The target is a CBS domain-containing protein from a Planctomycetota bacterium.

Target sequence: MKVHDLLSDLPVTRLAPDDTALAAALQMAESHVGSVLVCDPAGKIRGIFTERDLMVRVIAEEREPRAVRLEEVMTKDVFVTTPDKSVTELRQEMQGRHIRHVPVVSDGEVLAVLSVRDLIRADLREKRRDVQALTDYIRGDSTPPPPD

Starting binder, the first reference: MESEEEREEREDRVIYRLAPRAAQDLLDDLEEELEENGSYYASYAALEELRSALSRYEKSPSSGRGGLRAFLKPLRKFLKLV

Co-folded model of the target and the binder:
């Protein structure tokens, strides 16, 4: 399974370095994502800010989310992946780096941000499909081909 | 129109909804790091206290910012130890 097999229609959530941690929290909640990318006006990735960063770097430090700028609290060295990467290899790299979110980049464009949970869900769906296909073959529950 | 106080309360509720999920993920990651890097028994005991505090917060989220701080204060102290 390759990363490009997991890409979806979900929007890539982007904010600017001078946006607030509150803006990131609101965006993560609205878009149902665990992270936002922090990009400059040209679209270059400057950092990533996650729900964990909100907890550890803002709330646990008793900083006001309405006043903290993302450039102050974001992770600047963003690990990225590509659409042709193996999902198994990507999971291993994310585990070794202790990260839970990774942007997928192709030709200078961000296609998606994947989470460890996205990778686990995709692996489970693939295994369920494999088991179902074997079950159907054993039972003879094949769908006939459409008529010509 | 939404008042400033109503807006701030709504914004705080967003943070409170994010906190349990993010906190659980963080605690799972810290436990894995302790297992991989070796750790003292006191570190595991502190991790268990944090999990108990998170469980209490999840059961009573209506305490708002004060309830979240009851979990986050021990978390801050734990992070300074490791």
């Amino acid at each position: 399974m390759k990363v490009h097999d997991l890409l979806s229609d979900l929007p890539v959530t982007r904010l600017a370095p001078d946006d607030t941690a509150l803006a990131a929290a609101l965006q993560m909640a609205e878009s149902h994502v665990g992270s936002v990318l922090v990009c400059d006006p040209a679209g270059k990735i400057r950092g990533i800010f996650t729900e964990r960063d909100l907890m550890v770097r803002v709330i646990a430090e008793e900083r006001e989310p309405r006043a903290v700028r993302l450039e102050e609290v974001m992770t600047k060295d963003v690990f990225v992946t590509t659409p042709d990467k193996s999902v198994t290899e990507l999971r291993q790299e994310m585990q070794g780096r202790h990260i839970r979110h990774v942007p997928v980049v192709s030709d200078g464009e961000v296609l998606a941000v994947l989470s460890v949970r996205d990778l686990i869900r995709a692996d489970l769906r693939e295994k369920r499909r494999d088991v179902q296909a074997l079950t159907d073959y054993i039972r003879g529950d094949s769908t006939p081909p459409p008529p010509d | 129109m939404e008042s400033e106080e109503e807006r701030e309360e709504r914004e705080d509720r967003v943070i409170y909804r994010l906190a349990p999920r993010a906190a659980q993920d963080l605690l799972d990651d810290l436990e894995e790091e302790l297992e991989e890097n070796g750790s003292y028994y006191a570190s595991y005991a502190a991790l268990e206290e944090l999990r108990s505090a998170l469980s209490r917060y999840e059961k009573s989220p209506s305490s708002g910012r004060g309830g979240l701080r009851a979990f986050l204060k021990p978390l801050r102290k734990f992070l300074k130890l490791v």

All structures and binding effects described here are computed predictions, not measurements.

## Binder positions 11 and 17

Glu11 lies against the target's Leu22 and Leu26 and forms a salt bridge with its Arg66, while the binder's Arg17 grazes target Ala29. What is the call on glutamate 11 to methionine with arginine 17 to isoleucine: keep, cut or indifferent?

Cut; predicted binding worsens, and the mutant has no reliable pose. Methionine cannot form the salt bridge, a plausible cost, though either mutation could be responsible.

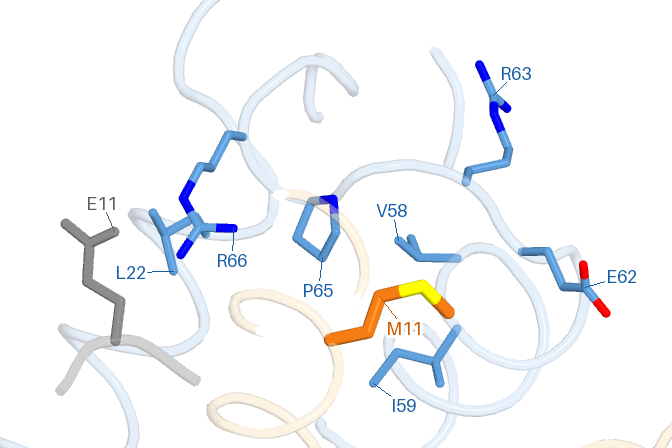
Glutamate 11 to methionine, overlaid on the reference pose near target Leu22, Pro65 and Arg66, with the old side chain gray, the new one orange and target residues blue. The close-ups each come from a single predicted structure, whose polar contacts are dashed; the text follows the consensus of the predictions, so the two can differ.

## Binder positions 23 and 76

Ala23 touches target Met55, and the binder's Arg76 rests on target Ala60 and hydrogen bonds to its backbone. True or false: with alanine 23 to isoleucine and arginine 76 to glutamine, the binder no longer binds as well as the reference?

False; it is predicted to bind about as well, and the reference stays. Ile23 still meets Met55, and Gln76 keeps the hydrogen bond while losing the packing. Arginine's charge seems dispensable here.

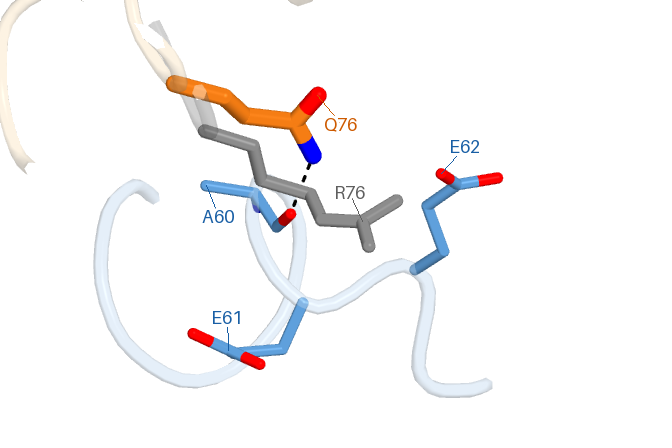
Arginine 76 to glutamine, beside target Ala60, Glu61 and Glu62.

## Binder positions 11 and 18

Glu11 pairs with target Arg66, and the binder's Leu18 sits against target Ala25, Ala29, Glu51 and Leu54. If the binder carried glutamate 11 to glutamine and leucine 18 to serine, would binding get stronger?

No, it is predicted to weaken, with no dependable pose. Losing the charge at 11, the bulk at 18 or both could explain this.

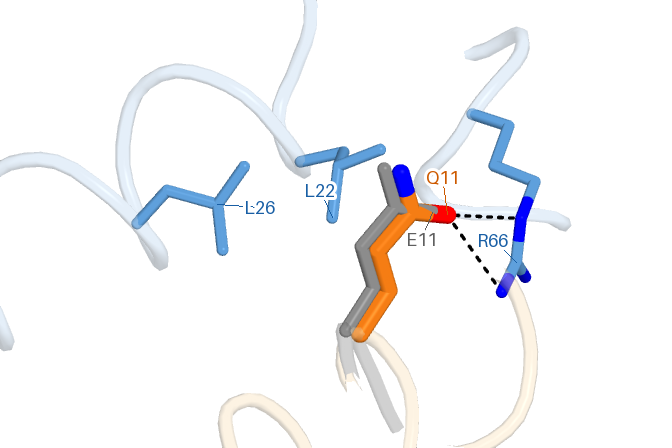
Glutamate 11 to glutamine, with target Leu22, Leu26 and Arg66.

## Binder positions 19 and 21

Ala19 contacts target Met55. The binder's Arg21 forms a salt bridge with target Glu51 but also sits near the like-charged target Arg117. Does binding rise after alanine 19 to lysine and arginine 21 to serine?

No, computed binding falls, and the model finds no convincing placement. Lysine may be a poor neighbour for the nonpolar Met55, and serine cannot keep the salt bridge; the two effects are not separated.

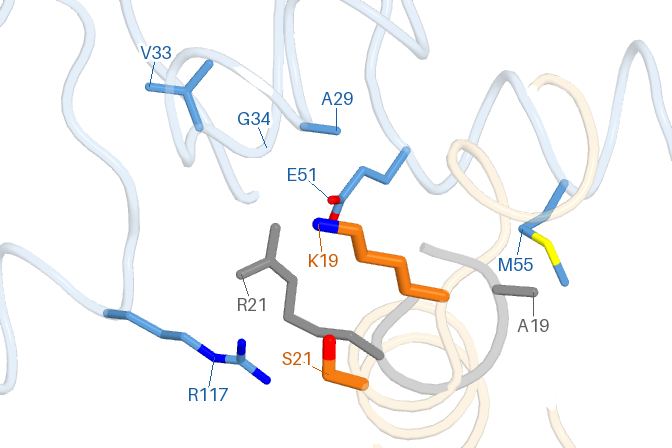
Alanine 19 to lysine and arginine 21 to serine, overlaid on the reference pose near target Glu51, Met55 and Arg117.

## Binder position 15

Ile15 nestles among the target's Leu22, Ile59 and Pro65. Is isoleucine 15 to valine favourable or unfavourable for binding?

Neither; it looks neutral in the prediction and is not carried forward. Of those partners, Val15 reaches only Ile59, which suggests that a smaller hydrophobic side chain is enough here.

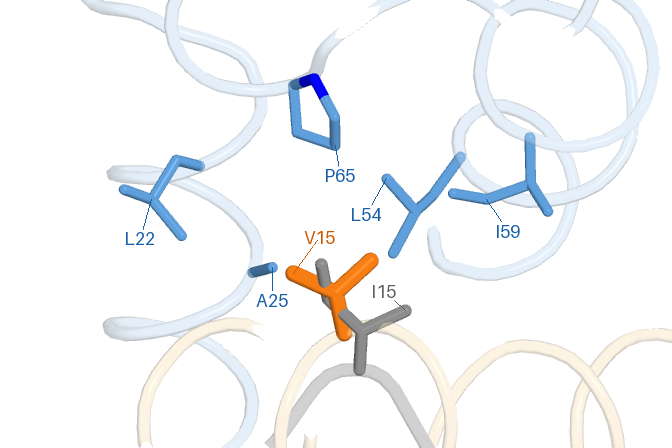
Isoleucine 15 to valine, among target Leu22, Ile59 and Pro65.

## Binder positions 21 and 26

Arg21 pairs with target Glu51, and the binder's Leu26 leans on target Arg52. Keep, cut or indifferent on arginine 21 to tyrosine with leucine 26 to valine?

Cut; modelled binding worsens, and the pose becomes uncertain. Tyrosine gives up the charge pair and valine may be too short to reach Arg52, but neither can be singled out.

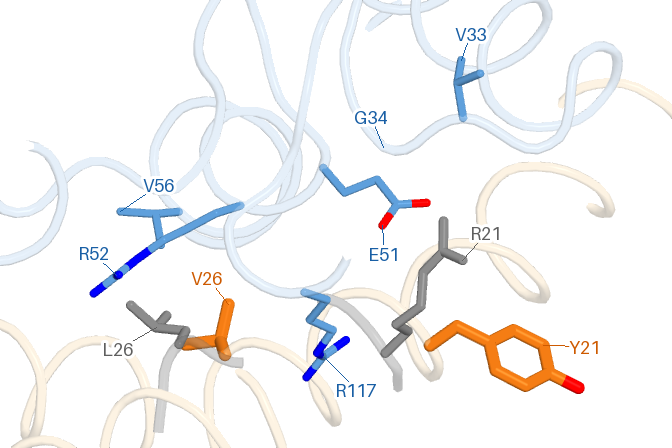
Arginine 21 to tyrosine and leucine 26 to valine, near target Glu51, Arg52 and Arg117.

## Binder positions 8 and 21

Glu8 touches target Arg66 and shares a backbone hydrogen bond with it, while the binder's Arg21 lies between target Glu51 and Arg117. With glutamate 8 to tryptophan and arginine 21 to lysine, is it true that the binder falls short of the reference?

False; predicted binding is about equal, so the reference stands. Trp8 preserves the Arg66 contacts, which apparently need no acid at this position. Lys21 keeps the Glu51 salt bridge and avoids Arg117, though the binder's Asp25 loses hold of target Arg100.

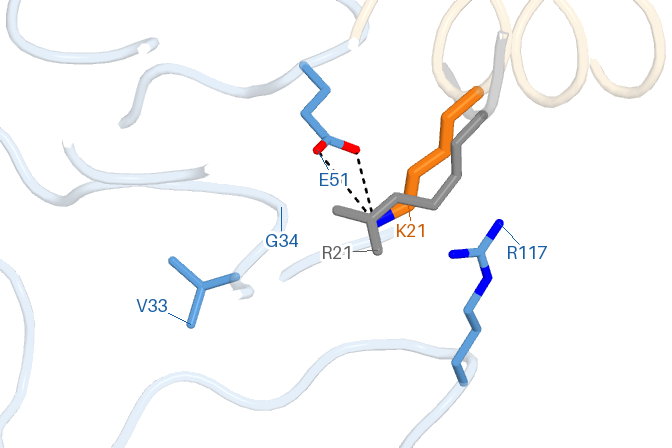
Arginine 21 to lysine, with target Glu51 and Arg117.

## Binder position 19

Ala19, in the first helix, presents only a methyl group to target Met55. Would alanine 19 to valine make binding stronger?

Yes, it is predicted to get much stronger, and this mutant becomes the reference. Val19 has the same partner and a few contacts elsewhere lapse, so the contacts alone do not explain the size of the gain. The branched, nonpolar side chain probably fills the space beside Met55 more snugly.

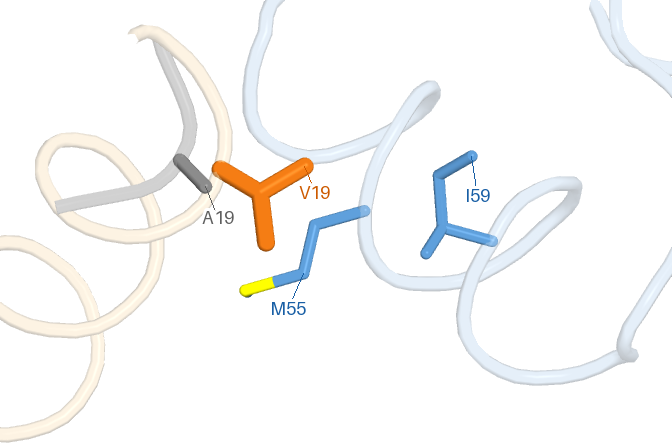
Alanine 19 to valine, next to target Met55 and Ile59.

## Binder positions 18 and 76

In the new reference, Leu18 touches target Ala25 and Ala29, and the binder's Arg76 rests on target Ala60. Does binding rise after leucine 18 to asparagine and arginine 76 to methionine?

Yes, predicted binding rises, and both mutations join Val19 in the reference. Asn18 lies against target Glu51 and hydrogen bonds to it, while Met76 covers target Val56 as well as Ala60. The binder's Val14, Ile15 and Tyr16 also pick up packing, as some other contacts fade. An amide suits a carboxylate and methionine suits a nonpolar patch, so either mutation or both may help.

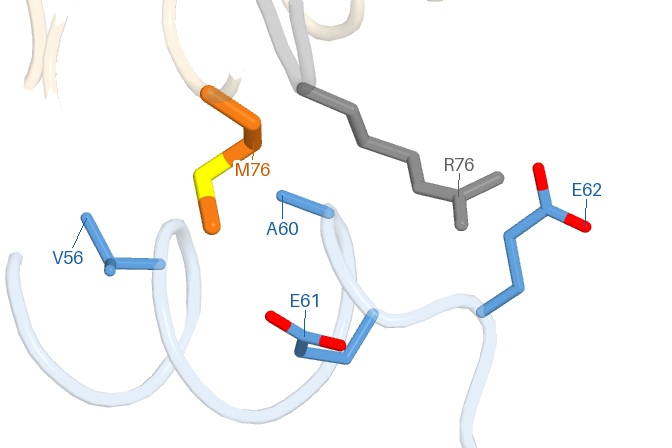
Arginine 76 to methionine, with target Val56, Ala60, Glu61 and Glu62.

## Binder positions 26 and 76

Leu26 now spans target Arg52 and Met55, and the binder's Met76 covers target Val56 and Ala60. Are leucine 26 to alanine and methionine 76 to lysine together favourable or unfavourable?

Strongly unfavourable in the prediction, with no trustworthy pose. The likely trouble is that hydrophobic packing is disturbed on both the first and third helices.

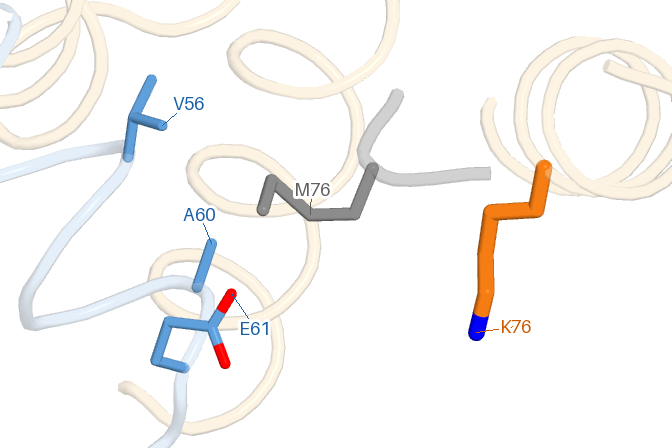
Methionine 76 to lysine, overlaid on the reference pose by target Val56, Ala60 and Glu61.

## Binder positions 23 and 75

Ala23 sits against target Met55, which the binder's Leu75 only brushes. What is the call on alanine 23 to tyrosine with leucine 75 to methionine?

Cut; predicted binding worsens sharply, and no clear pose emerges. Isoleucine was tolerated at 23 earlier, but an aromatic ring may be too large for the space. Met75 could also contribute.

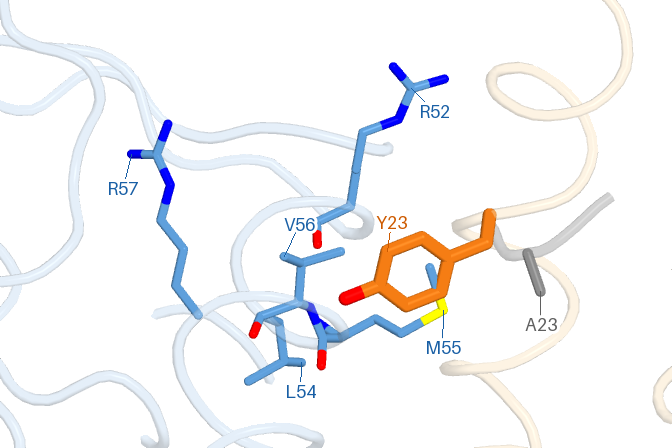
Alanine 23 to tyrosine, overlaid on the reference pose near target Arg52, Met55 and Val56.

## Binder positions 59 and 72

Lys59, in the second helix, has no lasting contact with the target, while the binder's Leu72 presses on target Met55, Ile59 and Ala60. True or false: lysine 59 to asparagine with leucine 72 to alanine leaves the binder behind the reference?

True; it is predicted to bind far less well and has no settled pose. Ala72 is the likelier cause, since it would leave a hydrophobic patch uncovered, but it is not tested alone.

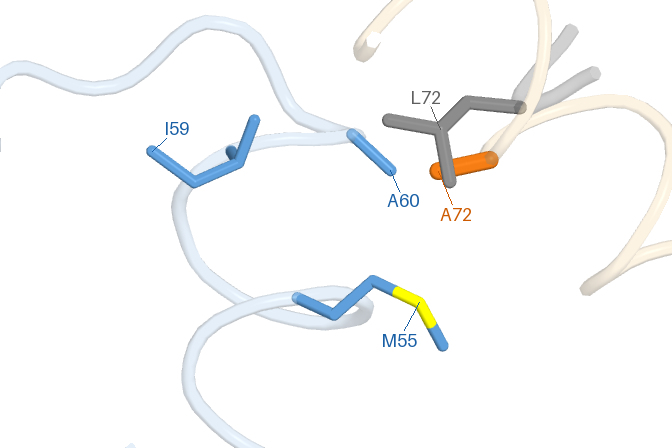
Leucine 72 to alanine, facing target Met55, Ile59 and Ala60.

## Binder positions 69 and 79

Arg69 forms a salt bridge with target Glu62, and the binder's Leu79 just reaches target Val56. If the binder carried arginine 69 to glutamate and leucine 79 to isoleucine, would it bind more strongly?

No, modelled binding weakens greatly. Glu69 puts a negative charge beside Glu62, Ile79 makes no consistent contact, and the binder's Asn18 loses its hydrogen bond to target Glu51. Turning attraction into repulsion is the most plausible cause, although Ile79 may share the blame.

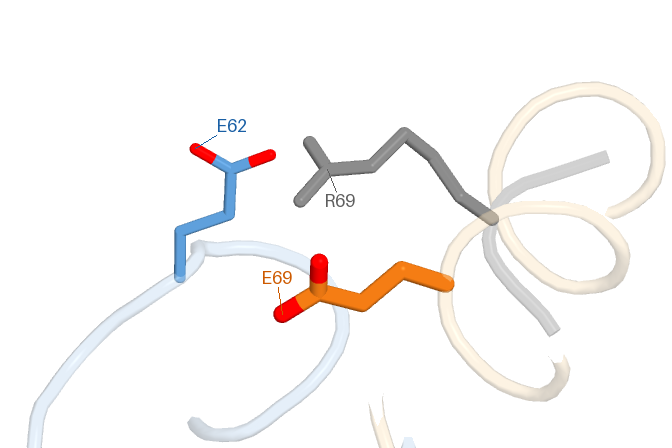
Arginine 69 to glutamate, opposite target Glu62.

## Binder position 76

Met76 lies across target Val56 and Ala60. Does binding rise after methionine 76 to lysine alone?

No, it falls steeply in the prediction. Lys76 touches Ala60, hydrogen bonds to its backbone and even forms a salt bridge with target Glu62. However, it leaves Val56, and the binder's Asn18 again lets go of target Glu51. In this reference, methionine's nonpolar fit appears to be worth more than the added polar contacts.

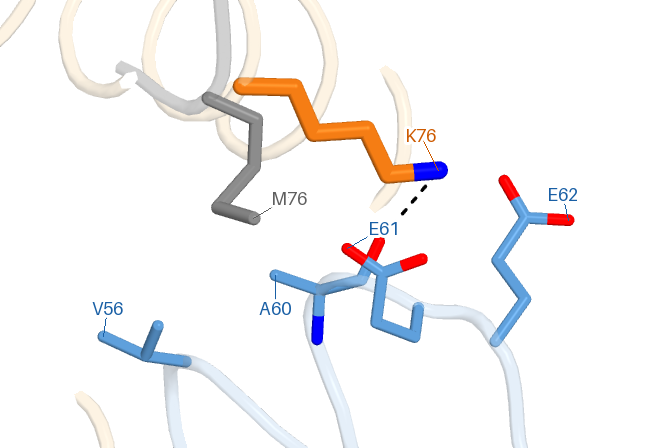
Methionine 76 to lysine, with target Val56, Ala60 and Glu62.

## Binder positions 26 and 69

Leu26 rests on target Arg52 and Met55, and the binder's Arg69 pairs with target Glu62. Is leucine 26 to alanine with arginine 69 to glutamate favourable or unfavourable?

Very unfavourable for computed binding, and the binder cannot be placed reliably. Lost packing and charge repulsion may both play a part.

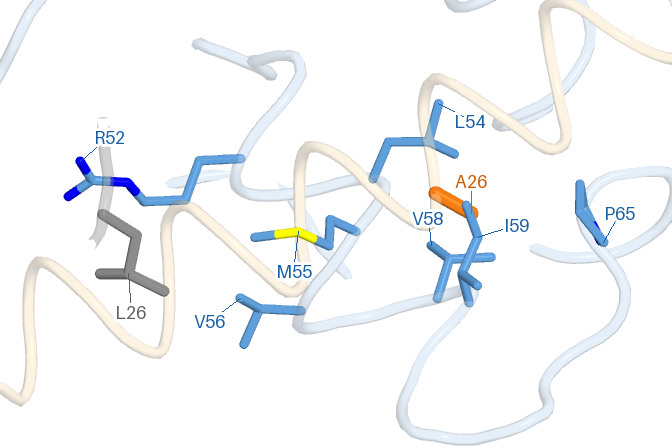
Leucine 26 to alanine, overlaid on the reference pose near target Arg52, Met55 and Val56.

## Binder positions 15 and 18

Ile15 fits among target Leu22, Ile59 and Pro65, and the binder's Asn18 hydrogen bonds to target Glu51. Keep, cut or indifferent on isoleucine 15 to tyrosine with asparagine 18 to histidine?

Cut; predicted binding is far worse. Tyr15 additionally reaches target Ala25 and Leu54, and His18 keeps the hydrogen bond while touching target Met28 and Ala29. But the pose shifts, bringing the binder's Asp25 close to the like-charged Glu51. The bulkier rings may push the helix out of position, so extra contacts need not mean a better fit.

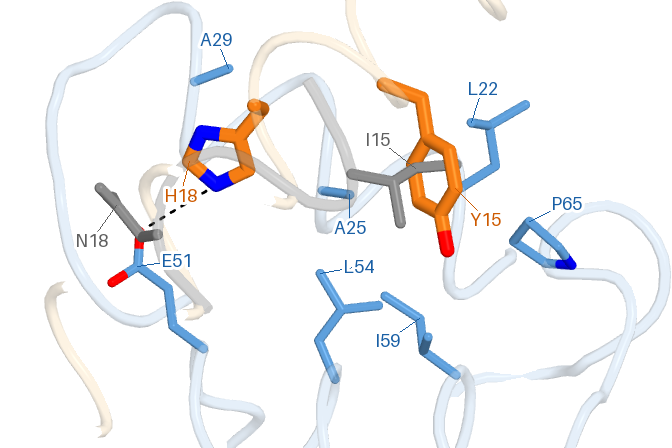
Isoleucine 15 to tyrosine and asparagine 18 to histidine, among target Leu22, Ala25, Ala29, Glu51 and Ile59.

## Binder position 26

Leu26 bridges target Arg52 and Met55. Is it true that, with leucine 26 to alanine alone, the binder no longer matches the reference?

True; it is predicted to bind much less well, with no credible pose. This mutation is damaging enough by itself to account for the paired mutants that carry it. Leucine's reach probably matters, which also fits the earlier decline with valine.

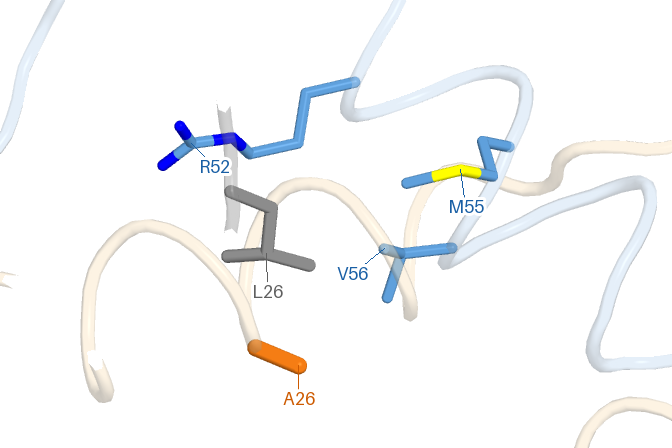
Leucine 26 to alanine, overlaid on the reference pose beside target Arg52, Met55 and Val56.

## Binder position 62

Ser62 sits in a loop and makes no regular contact with the target. Would serine 62 to aspartate strengthen binding?

No, predicted binding weakens instead. Asp62 makes no steady contact either, though the binder's Arg65 now lies near the like-charged target Arg66. The effect may be indirect, through the loop's shape; the contacts do not settle it.

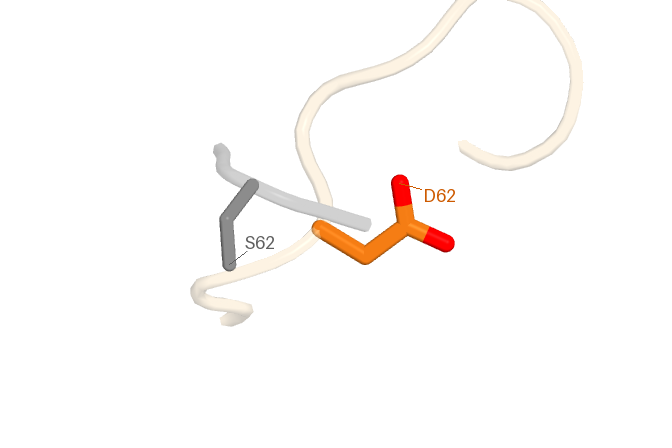
Serine 62 to aspartate, with no target residue close enough to be drawn.

## Which design comes out best?

The best design carries alanine 19 to valine, leucine 18 to asparagine and arginine 76 to methionine. It is predicted to bind far better than the starting binder, with a confidently modelled interface.

Final sequence: MESEEEREEREDRVIYRNVPRAAQDLLDDLEEELEENGSYYASYAALEELRSALSRYEKSPSSGRGGLRAFLKPLMKFLKLV

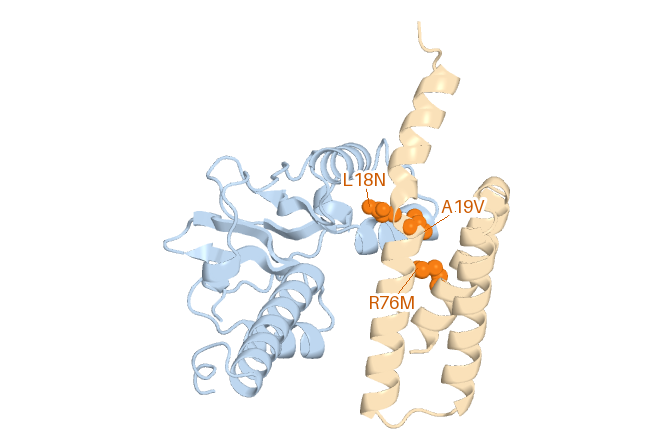
The whole final complex, with the target pale blue, the binder pale orange and the side chains that differ from the start as orange spheres.

## What does this target want from a binder?

The predictions favor close-fitting hydrophobic side chains over the target's Met55, Val56, Ile59 and Ala60. Single mutations give the firmest support, pointing to the binder's Val19, Leu26 and Met76. Leu72 appears to belong with them, and position 15 suits isoleucine or valine.

Around this patch, the predictions favor complementary polar groups: the binder's Asn18 at target Glu51, and its Arg69 at target Glu62. Binder Glu11 and Asp12 pair with target Arg66, while binder Asp25 and Asp29 meet target Arg52, Arg100 and Arg117. This evidence is softer, since these residues change only in pairs or not at all.

The predictions argue against alanine at binder position 26, lysine at 76 and aspartate at 62. Paired mutants also warn against shrinking 72, putting an acid at 69, removing the acid at 11, charging 19, or placing bulky rings at 15, 18 and 23.